The binder covered a largely helical surface of a phage integrase N-terminal SAM-like domain-containing protein from Bacillaceae, where aromatic and aliphatic side chains lie among lysines and arginines. All structures and binding effects described here were computed with a model, not measured.

Target sequence: MKDTCYYREAWKRYQQDKKIEGYSSLTLKTYCFQYNLLLRFFGDIDMNEFNTDRLKEYLIRSGDHLKPSSLGHRIRCVKSLFRWSHEEGYTLKNPAAKLKEPKLGKRIPKFLSELEIEH

Starting minibinder, 70 residues: SAKEEVREQMADITDMMDEVATVYKEIKEEASSSSSDSALAEELLKEMKELYEALKSKLQSLRKFLKSLQ

Predicted complex (target, then binder):
């Protein structure tokens, strides 16, 4: 079992591993954005202080006005980090394991209606 | 189909750009009215602006690619 680590250090190590795995710079920037939001909500706490109820509270309060696709992306980022943390031995459990993404409804892409062809 | 996948990706990027812009405004207003470490807030705001511009660039690239499809 590795020693406990705090959220910021866990993110640093996670990001390094994902760069080696070939994640694109843009993908990592979107993940970093989600990391920063969670950091602002909880602060730099011990990774083992996260639990499912705390993560659900965060997702509800931070995602109240998000479209399902954006909330889904946030949930995927949270699940990826905590799965990695559990697999690496920084946490005793995966507190994000049971989180579920919202079902995406059908939508008309806004950019197409806003990007009328100038011809 | 390839066109449907591109349109879906573009919609997801647009949704994320909207989210980034909203949070950027919140943090900027908090930083200007209080209190907290302005250097840390300024660094975060810079990263969010860079992300927004990267997403916009990707969106424009996908729009061009979509137009090239039959």
């Amino acid at each position: 079992m590795k020693d406990t680590c705090y959220y910021r250090e866990a993110w640093k190590r996670y990001q390094q591993d994902k760069k080696i795995e070939g994640y694109s710079s843009l993908t990592l920037k979107t993940y970093c954005f989600q990391y920063n939001l969670l950091l602002r909500f909880f602060g730099d706490i011990d990774m083992n202080e996260f639990n499912t109820d705390r993560l659900k509270e965060y997702l509800i309060r931070s995602g109240d006005h998000l479209k399902p696709s954006s909330l889904g992306h946030r949930i995927r980022c949270v699940k990826s980090l905590f799965r990695w943390s559990h697999e690496e031995g920084y946490t005793l459990k995966n507190p994000a394991a049971k989180l579920k993404e919202p079902k995406l409804g059908k939508r008309i892409p806004k950019f197409l209606s806003e990007l009328e062809i100038e011809h | 189909s390839a066109k449907e996948e591109v349109r879906e990706q573009m919609a997801d990027i647009t949704d994320m750009m909207d989210e980034v812009a909203t949070v950027y405004k919140e943090i900027k207003e908090e930083a200007s009215s209080s209190s907290s470490d302005s250097a840390l807030a300024e660094e975060l705001l810079k990263e969010m602006k860079e992300l927004y511009e990267a997403l916009k660039s990707k969106l424009q690239s996908l729009r061009k690619f979509l137009k090239s499809l039959q």

At the outset, both binder helices met target Phe33, surrounding it with Glu19, Val20, Val23, Met48 and Leu51. Acidic side chains on helix 1 paired with target Arg40, Lys67, Arg74 and Arg107. Each mutant was made from, and compared with, the best design so far, called the parent sequence.

The mutant D15Q/M16Q ranked lower. On helix 1, Asp15 had formed salt bridges with target Lys67 and Arg107, while Met16 lay against target Thr30 and His73. The binder now docked differently, with Gln15 by target Arg40 and Gln16 by target Phe33 and Leu37. Giving up both a charge and a hydrophobic side chain may have cost the helix its register.

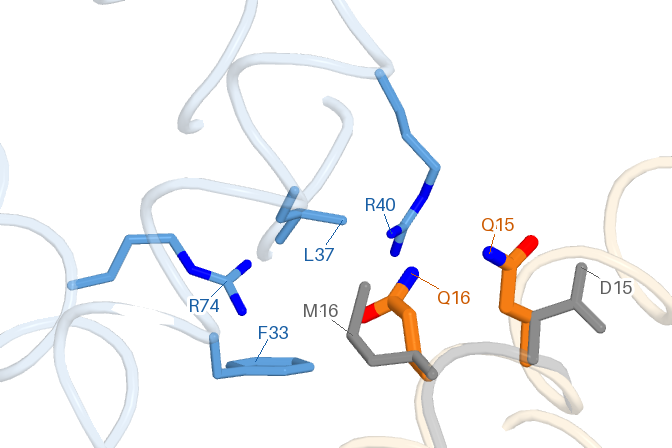
D15Q and M16Q, with the old binder laid onto the new pose: old side chains are gray, new ones orange, and target Phe33, Leu37, Arg40 and Arg74 blue. These views use one predicted model apiece and draw its polar contacts as dashes; the text goes by what most predictions agree on, which may be fewer bonds.

With A11S and E47Q, the modelled interface improved, and this mutant became the parent sequence. Ser11 lost alanine's contact with target Pro109, while Gln47 on helix 2 kept the hydrogen bond to target Asn36 without carrying a charge. The binder shifted, bringing its Glu8, Ile13 and Met16 against target Arg107, Phe111 and Phe33, respectively. That extra packing may explain the gain, though neither change could be credited alone.

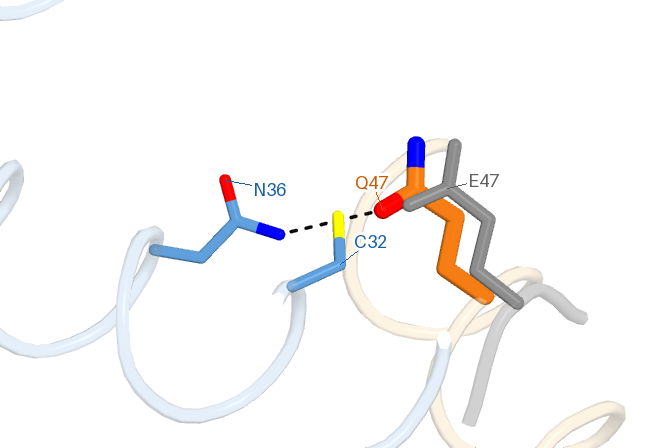
E47Q beside target Cys32 and Asn36.

D12Y with M16I was expected to hurt binding. Tyr12 reached target His73, Ile108, Pro109 and Leu112 but gave up aspartate's salt bridge to target Arg107. The shorter, branched Ile16 kept only His73 of methionine's target partners, losing Thr30, Phe33 and Phe111. The ring's new contacts apparently did not make up for these losses.

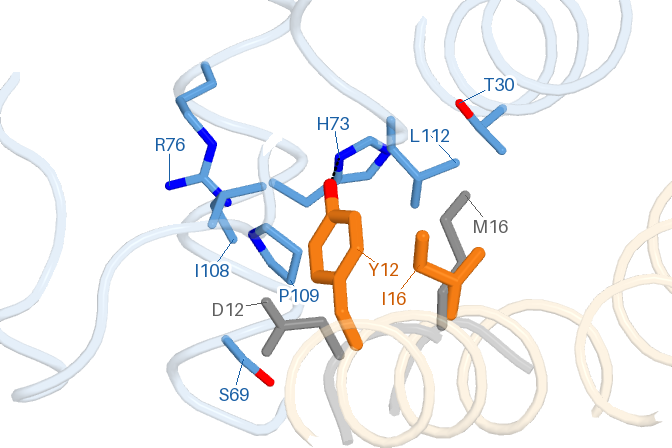
D12Y and M16I near target Thr30, His73, Ile108, Pro109 and Leu112.

The predicted effect of I27L and L51Y was strongly negative. Leu27 only grazed target Arg40, where isoleucine had packed. Tyr51 retained leucine's contacts with target Lys29, Thr30 and Phe33, adding Leu26 and a hydrogen bond to Thr30. The contacts did not explain so large a drop, although a bulky polar ring might fit poorly there.

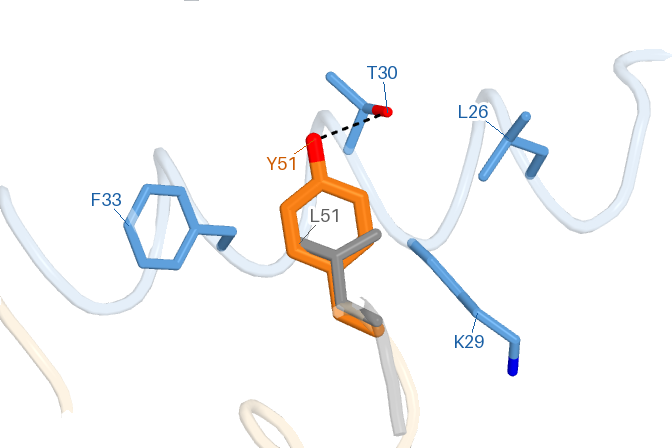
L51Y among target Leu26, Lys29, Thr30 and Phe33.

Together, E5D, V23F, L44I and K56E were predicted to stabilize the complex, and all were carried into the parent sequence. On the target, Val23 had touched only Phe33, whereas Phe23 spanned Phe33, Asn36, Leu37 and Arg40. Ile44 stayed against target Asn36, Asp5 remained peripheral, and position 56 still had no lasting contact. The larger ring was thus a plausible contributor, though it was not tested alone. The binder also shifted, its Asp12 trading a salt bridge with target Arg107 for one with Lys67, which gained a hydrogen bond from binder Ser11.

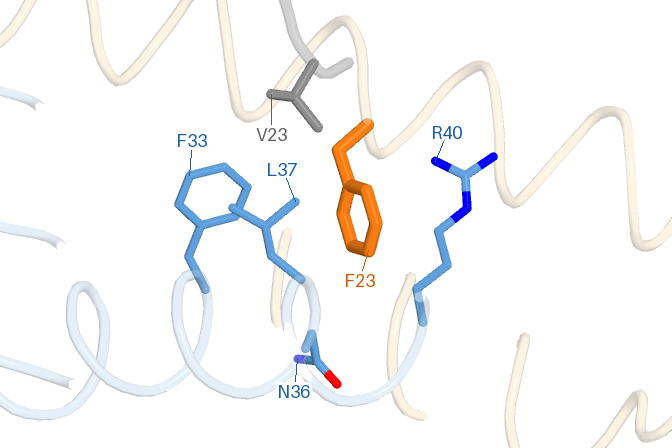
V23F with target Phe33, Asn36, Leu37 and Arg40.

A mutant combining I13T, I27V, Q47E and E56K ranked far lower and could not be placed reliably on the target. Ile13 had rested on target Phe111, and Gln47 had engaged target Cys32 and Asn36. Threonine offers an aromatic ring less nonpolar surface, and glutamate restores a charge at the interface, so either might have contributed.

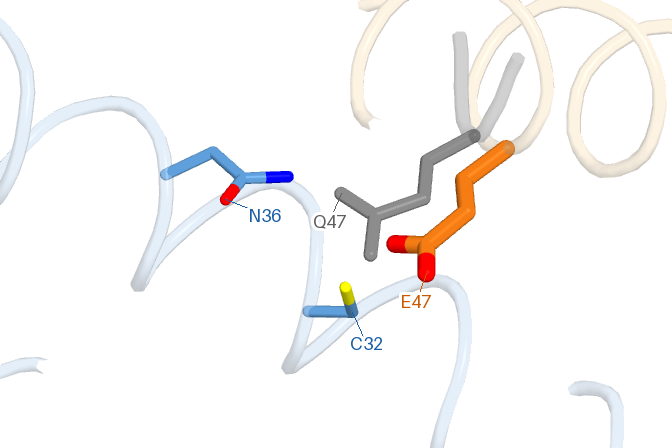
Q47E next to target Cys32 and Asn36.

After E50D, L51Q, A54R and L55T, all on helix 2, the modelled interface deteriorated sharply, leaving the binder's position uncertain. Of the replaced residues, only Leu51 had packed substantially, against target Lys29, Thr30 and Phe33. A polar amide there was a likely liability, and removing two leucines may also have loosened the binder's own fold.

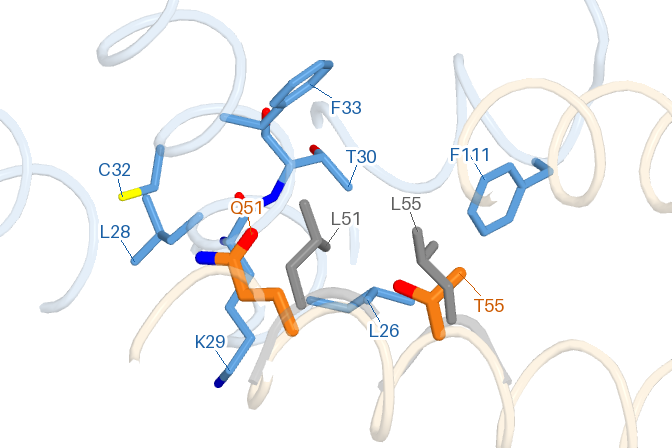
L51Q and L55T, laid onto the parent sequence's pose, near target Leu26, Lys29, Thr30, Phe33 and Phe111.

M16L and E26S had a negative predicted effect. Leu16 kept methionine's contact with target Thr30 and added Phe33. Ser26 replaced glutamate's packing and salt bridge at target Arg40 with a hydrogen bond. Either the lost charge or leucine's branched shape could have been responsible, and this pair alone could not separate them.

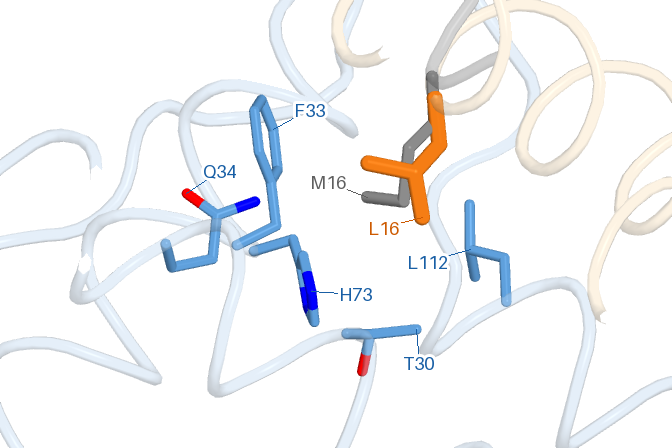
M16L near target Thr30, Phe33 and His73.

I27V with E30D left the ranking essentially unchanged, so the parent sequence was retained. Valine, like isoleucine, only brushed target Arg40, and the shorter Asp30 still formed a salt bridge to it. Binder Glu26 lost its hold on that arginine at no evident cost.

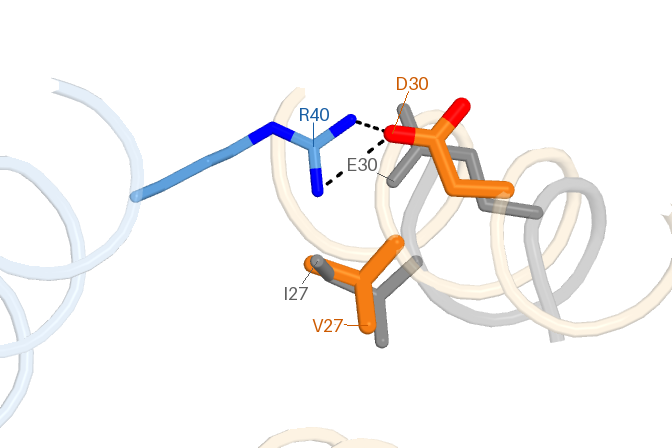
I27V and E30D around target Arg40.

The changes L40Q, Q47H, E50N and L55I were predicted to destabilize the complex greatly, and no dependable docking emerged. Leu40 had covered target Leu39, and Gln47 had hydrogen-bonded to target Asn36, while the other two residues made only glancing contacts. Glutamine is a poorer partner for leucine, and histidine may not reproduce an amide's hydrogen-bond geometry.

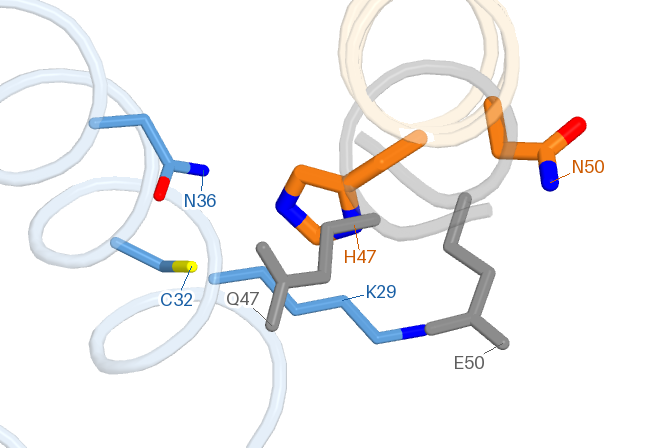
Q47H and E50N with target Lys29, Cys32 and Asn36.

Introducing I13F, M16Y, Q47Y and L51I gave a much lower ranking. The binder adopted another pose, with Tyr16 at target Lys110, Phe111 and Glu114, and Tyr47 at target Leu26. Phe13 had no steady partner, and Ile51 lost leucine's place beside target Phe33. The three added rings may have been too bulky for the earlier arrangement.

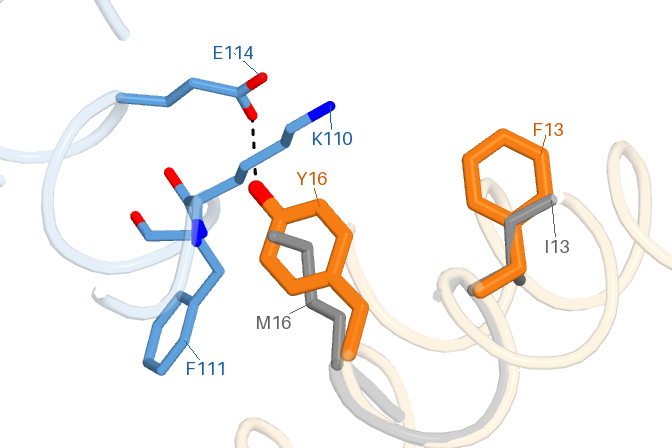
M16Y and I13F, with the old binder laid onto the new pose, and target Lys110, Phe111 and Glu114.

E19K, F23L, Q47H and E50V were expected to hurt binding severely, and the mutant's placement was unresolved. Glu19 had lain against target Phe33 and Leu66 while pairing with Arg74, so lysine would bring like charges together. Leu23 would probably also cover less of the target than the ring it replaced.

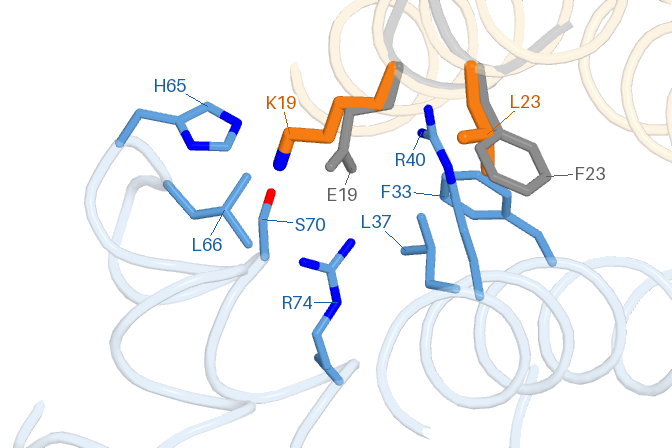
F23L and E19K, laid onto the parent sequence's pose, by target Phe33, Leu37, Arg40, Leu66 and Arg74.

The predicted effect of I27V and K46S was neutral, and neither was kept. Val27 lost isoleucine's faint contact with target Arg40, and position 46 engaged the target neither before nor after. Binder Leu40 also slipped off target Leu39, suggesting that this contact was dispensable.

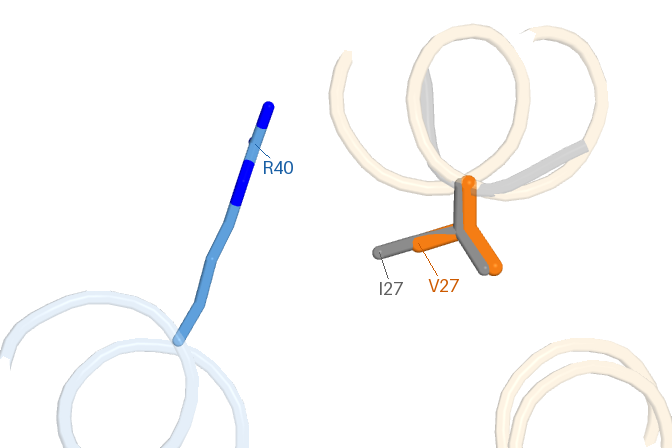
I27V and target Arg40.

With D12E, E19P, E30D and L55F, the modelled interface deteriorated badly, yielding no trustworthy pose. Proline removed the charge that had paired with target Arg74 and, lacking a backbone amide hydrogen, probably disrupted helix 1. Lengthening Asp12 might also have disturbed its fit among target Lys67, Ser69, Pro109 and Leu112.

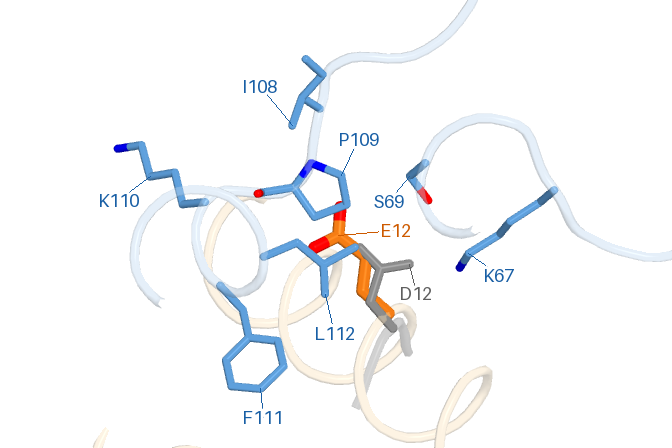
D12E near target Lys67, Ser69, Pro109 and Leu112.

The E30D/S33A mutant ranked about level with the parent sequence, which stayed in place. Aspartate again preserved the salt bridge to target Arg40, so either acid seemed adequate there. Binder position 33 had no regular target partner as serine or alanine.

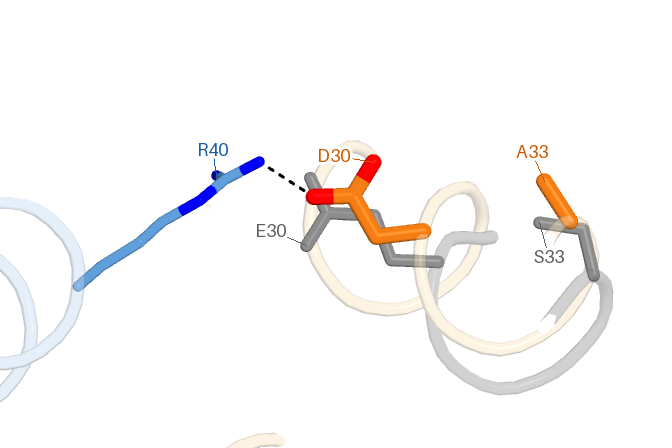
E30D and S33A with target Arg40.

E26S and I27V made little predicted difference and were not carried forward. Ser26 exchanged the salt bridge to target Arg40 for hydrogen bonding, and Val27 packed against the same arginine. Since I27V had appeared neutral in other pairs, serine seemed tolerable too, pointing to M16L as the likelier problem in M16L/E26S.

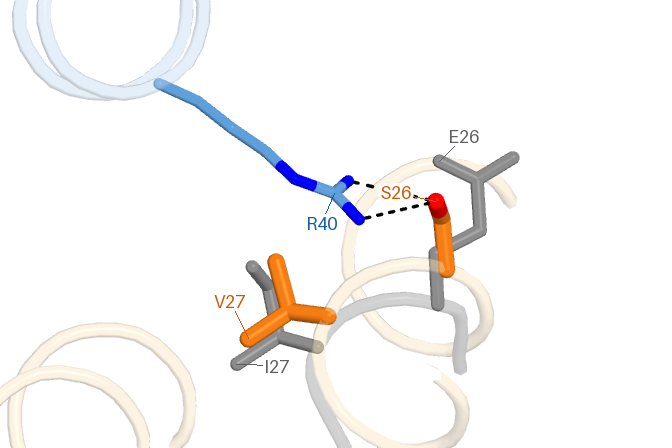
E26S and I27V beside target Arg40.

For Q9L, D15N, F23H and L51V, the predicted effect was large and negative, and the binding geometry was uncertain. Gln9 had packed against target Lys110 and Phe111, and Asn15 could not retain aspartate's salt bridge to target Lys67. A more polar ring at binder position 23 and a shorter side chain at 51 probably thinned the hydrophobic cover over target Phe33.

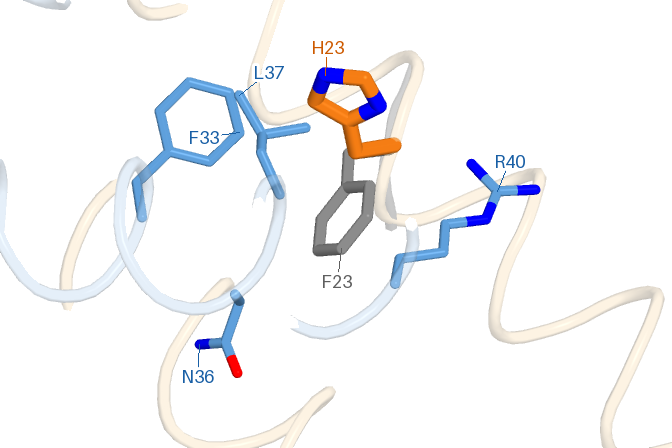
F23H, laid onto the parent sequence's pose, with target Phe33, Asn36, Leu37 and Arg40.

E30D paired with D37N was expected neither to help nor to hurt, and the parent sequence stood. Asp30 maintained the ion pair with target Arg40. Binder residue 37, in the loop between the helices, made no sustained target contact with or without its charge.

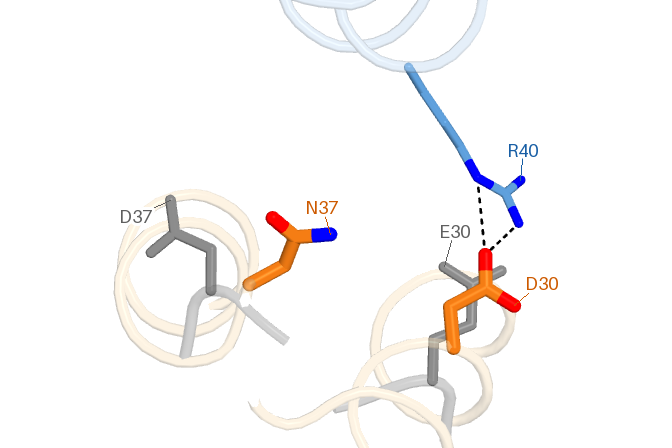
E30D and D37N with target Arg40.

E19Q, V20M, I44V and K58L ranked far lower, with no reliable placement of the binder. Glutamine preserved the size of Glu19 but not its charge, removing the salt bridge to target Arg74. Methionine may have crowded target Phe33, where Val20 had fitted, and Val44 offered less surface to target Asn36. Lys58 had made no steady contact.

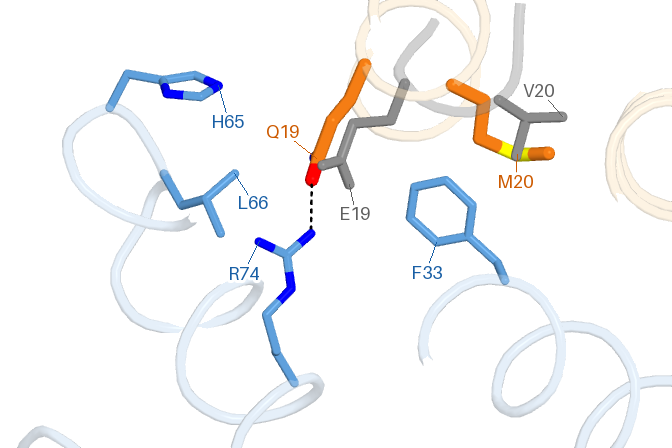
E19Q and V20M near target Phe33, His65, Leu66 and Arg74.

The best design therefore carried E5D, A11S, V23F, L44I, E47Q and K56E. It ranked far higher than the start, and its interface was predicted with confidence.

Final sequence: SAKEDVREQMSDITDMMDEVATFYKEIKEEASSSSSDSALAEEILKQMKELYEALESKLQSLRKFLKSLQ

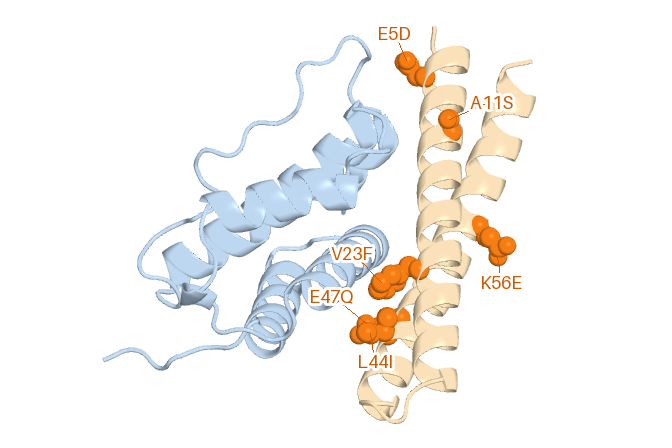
The final complex, with the target pale blue, the binder pale orange and side chains that differ from the start as orange spheres.

For this target, the predictions favored a hydrophobic center over Phe33, built from binder Val20, Met48, Leu51 and a broad aromatic ring at 23. Nearby, they favored a flexible Met16 against target Thr30 and a nonpolar Ile13 against target Phe111. The preferred polar contacts were binder acids at 12 and 15 for target Lys67, at 19 for target Arg74 and at 30 for target Arg40, plus a neutral amide at 47 for target Asn36. Binder positions 26, 27 and 30 tolerated some smaller side chains.

Because changes always came in groups, these individual preferences remain inferences. Within that limit, the predictions favored keeping the binder's negative charge at 15 and 19, leaving Met16 and Leu51 alone, and avoiding proline within helix 1, several added rings at once, or polar replacements in the hydrophobic center.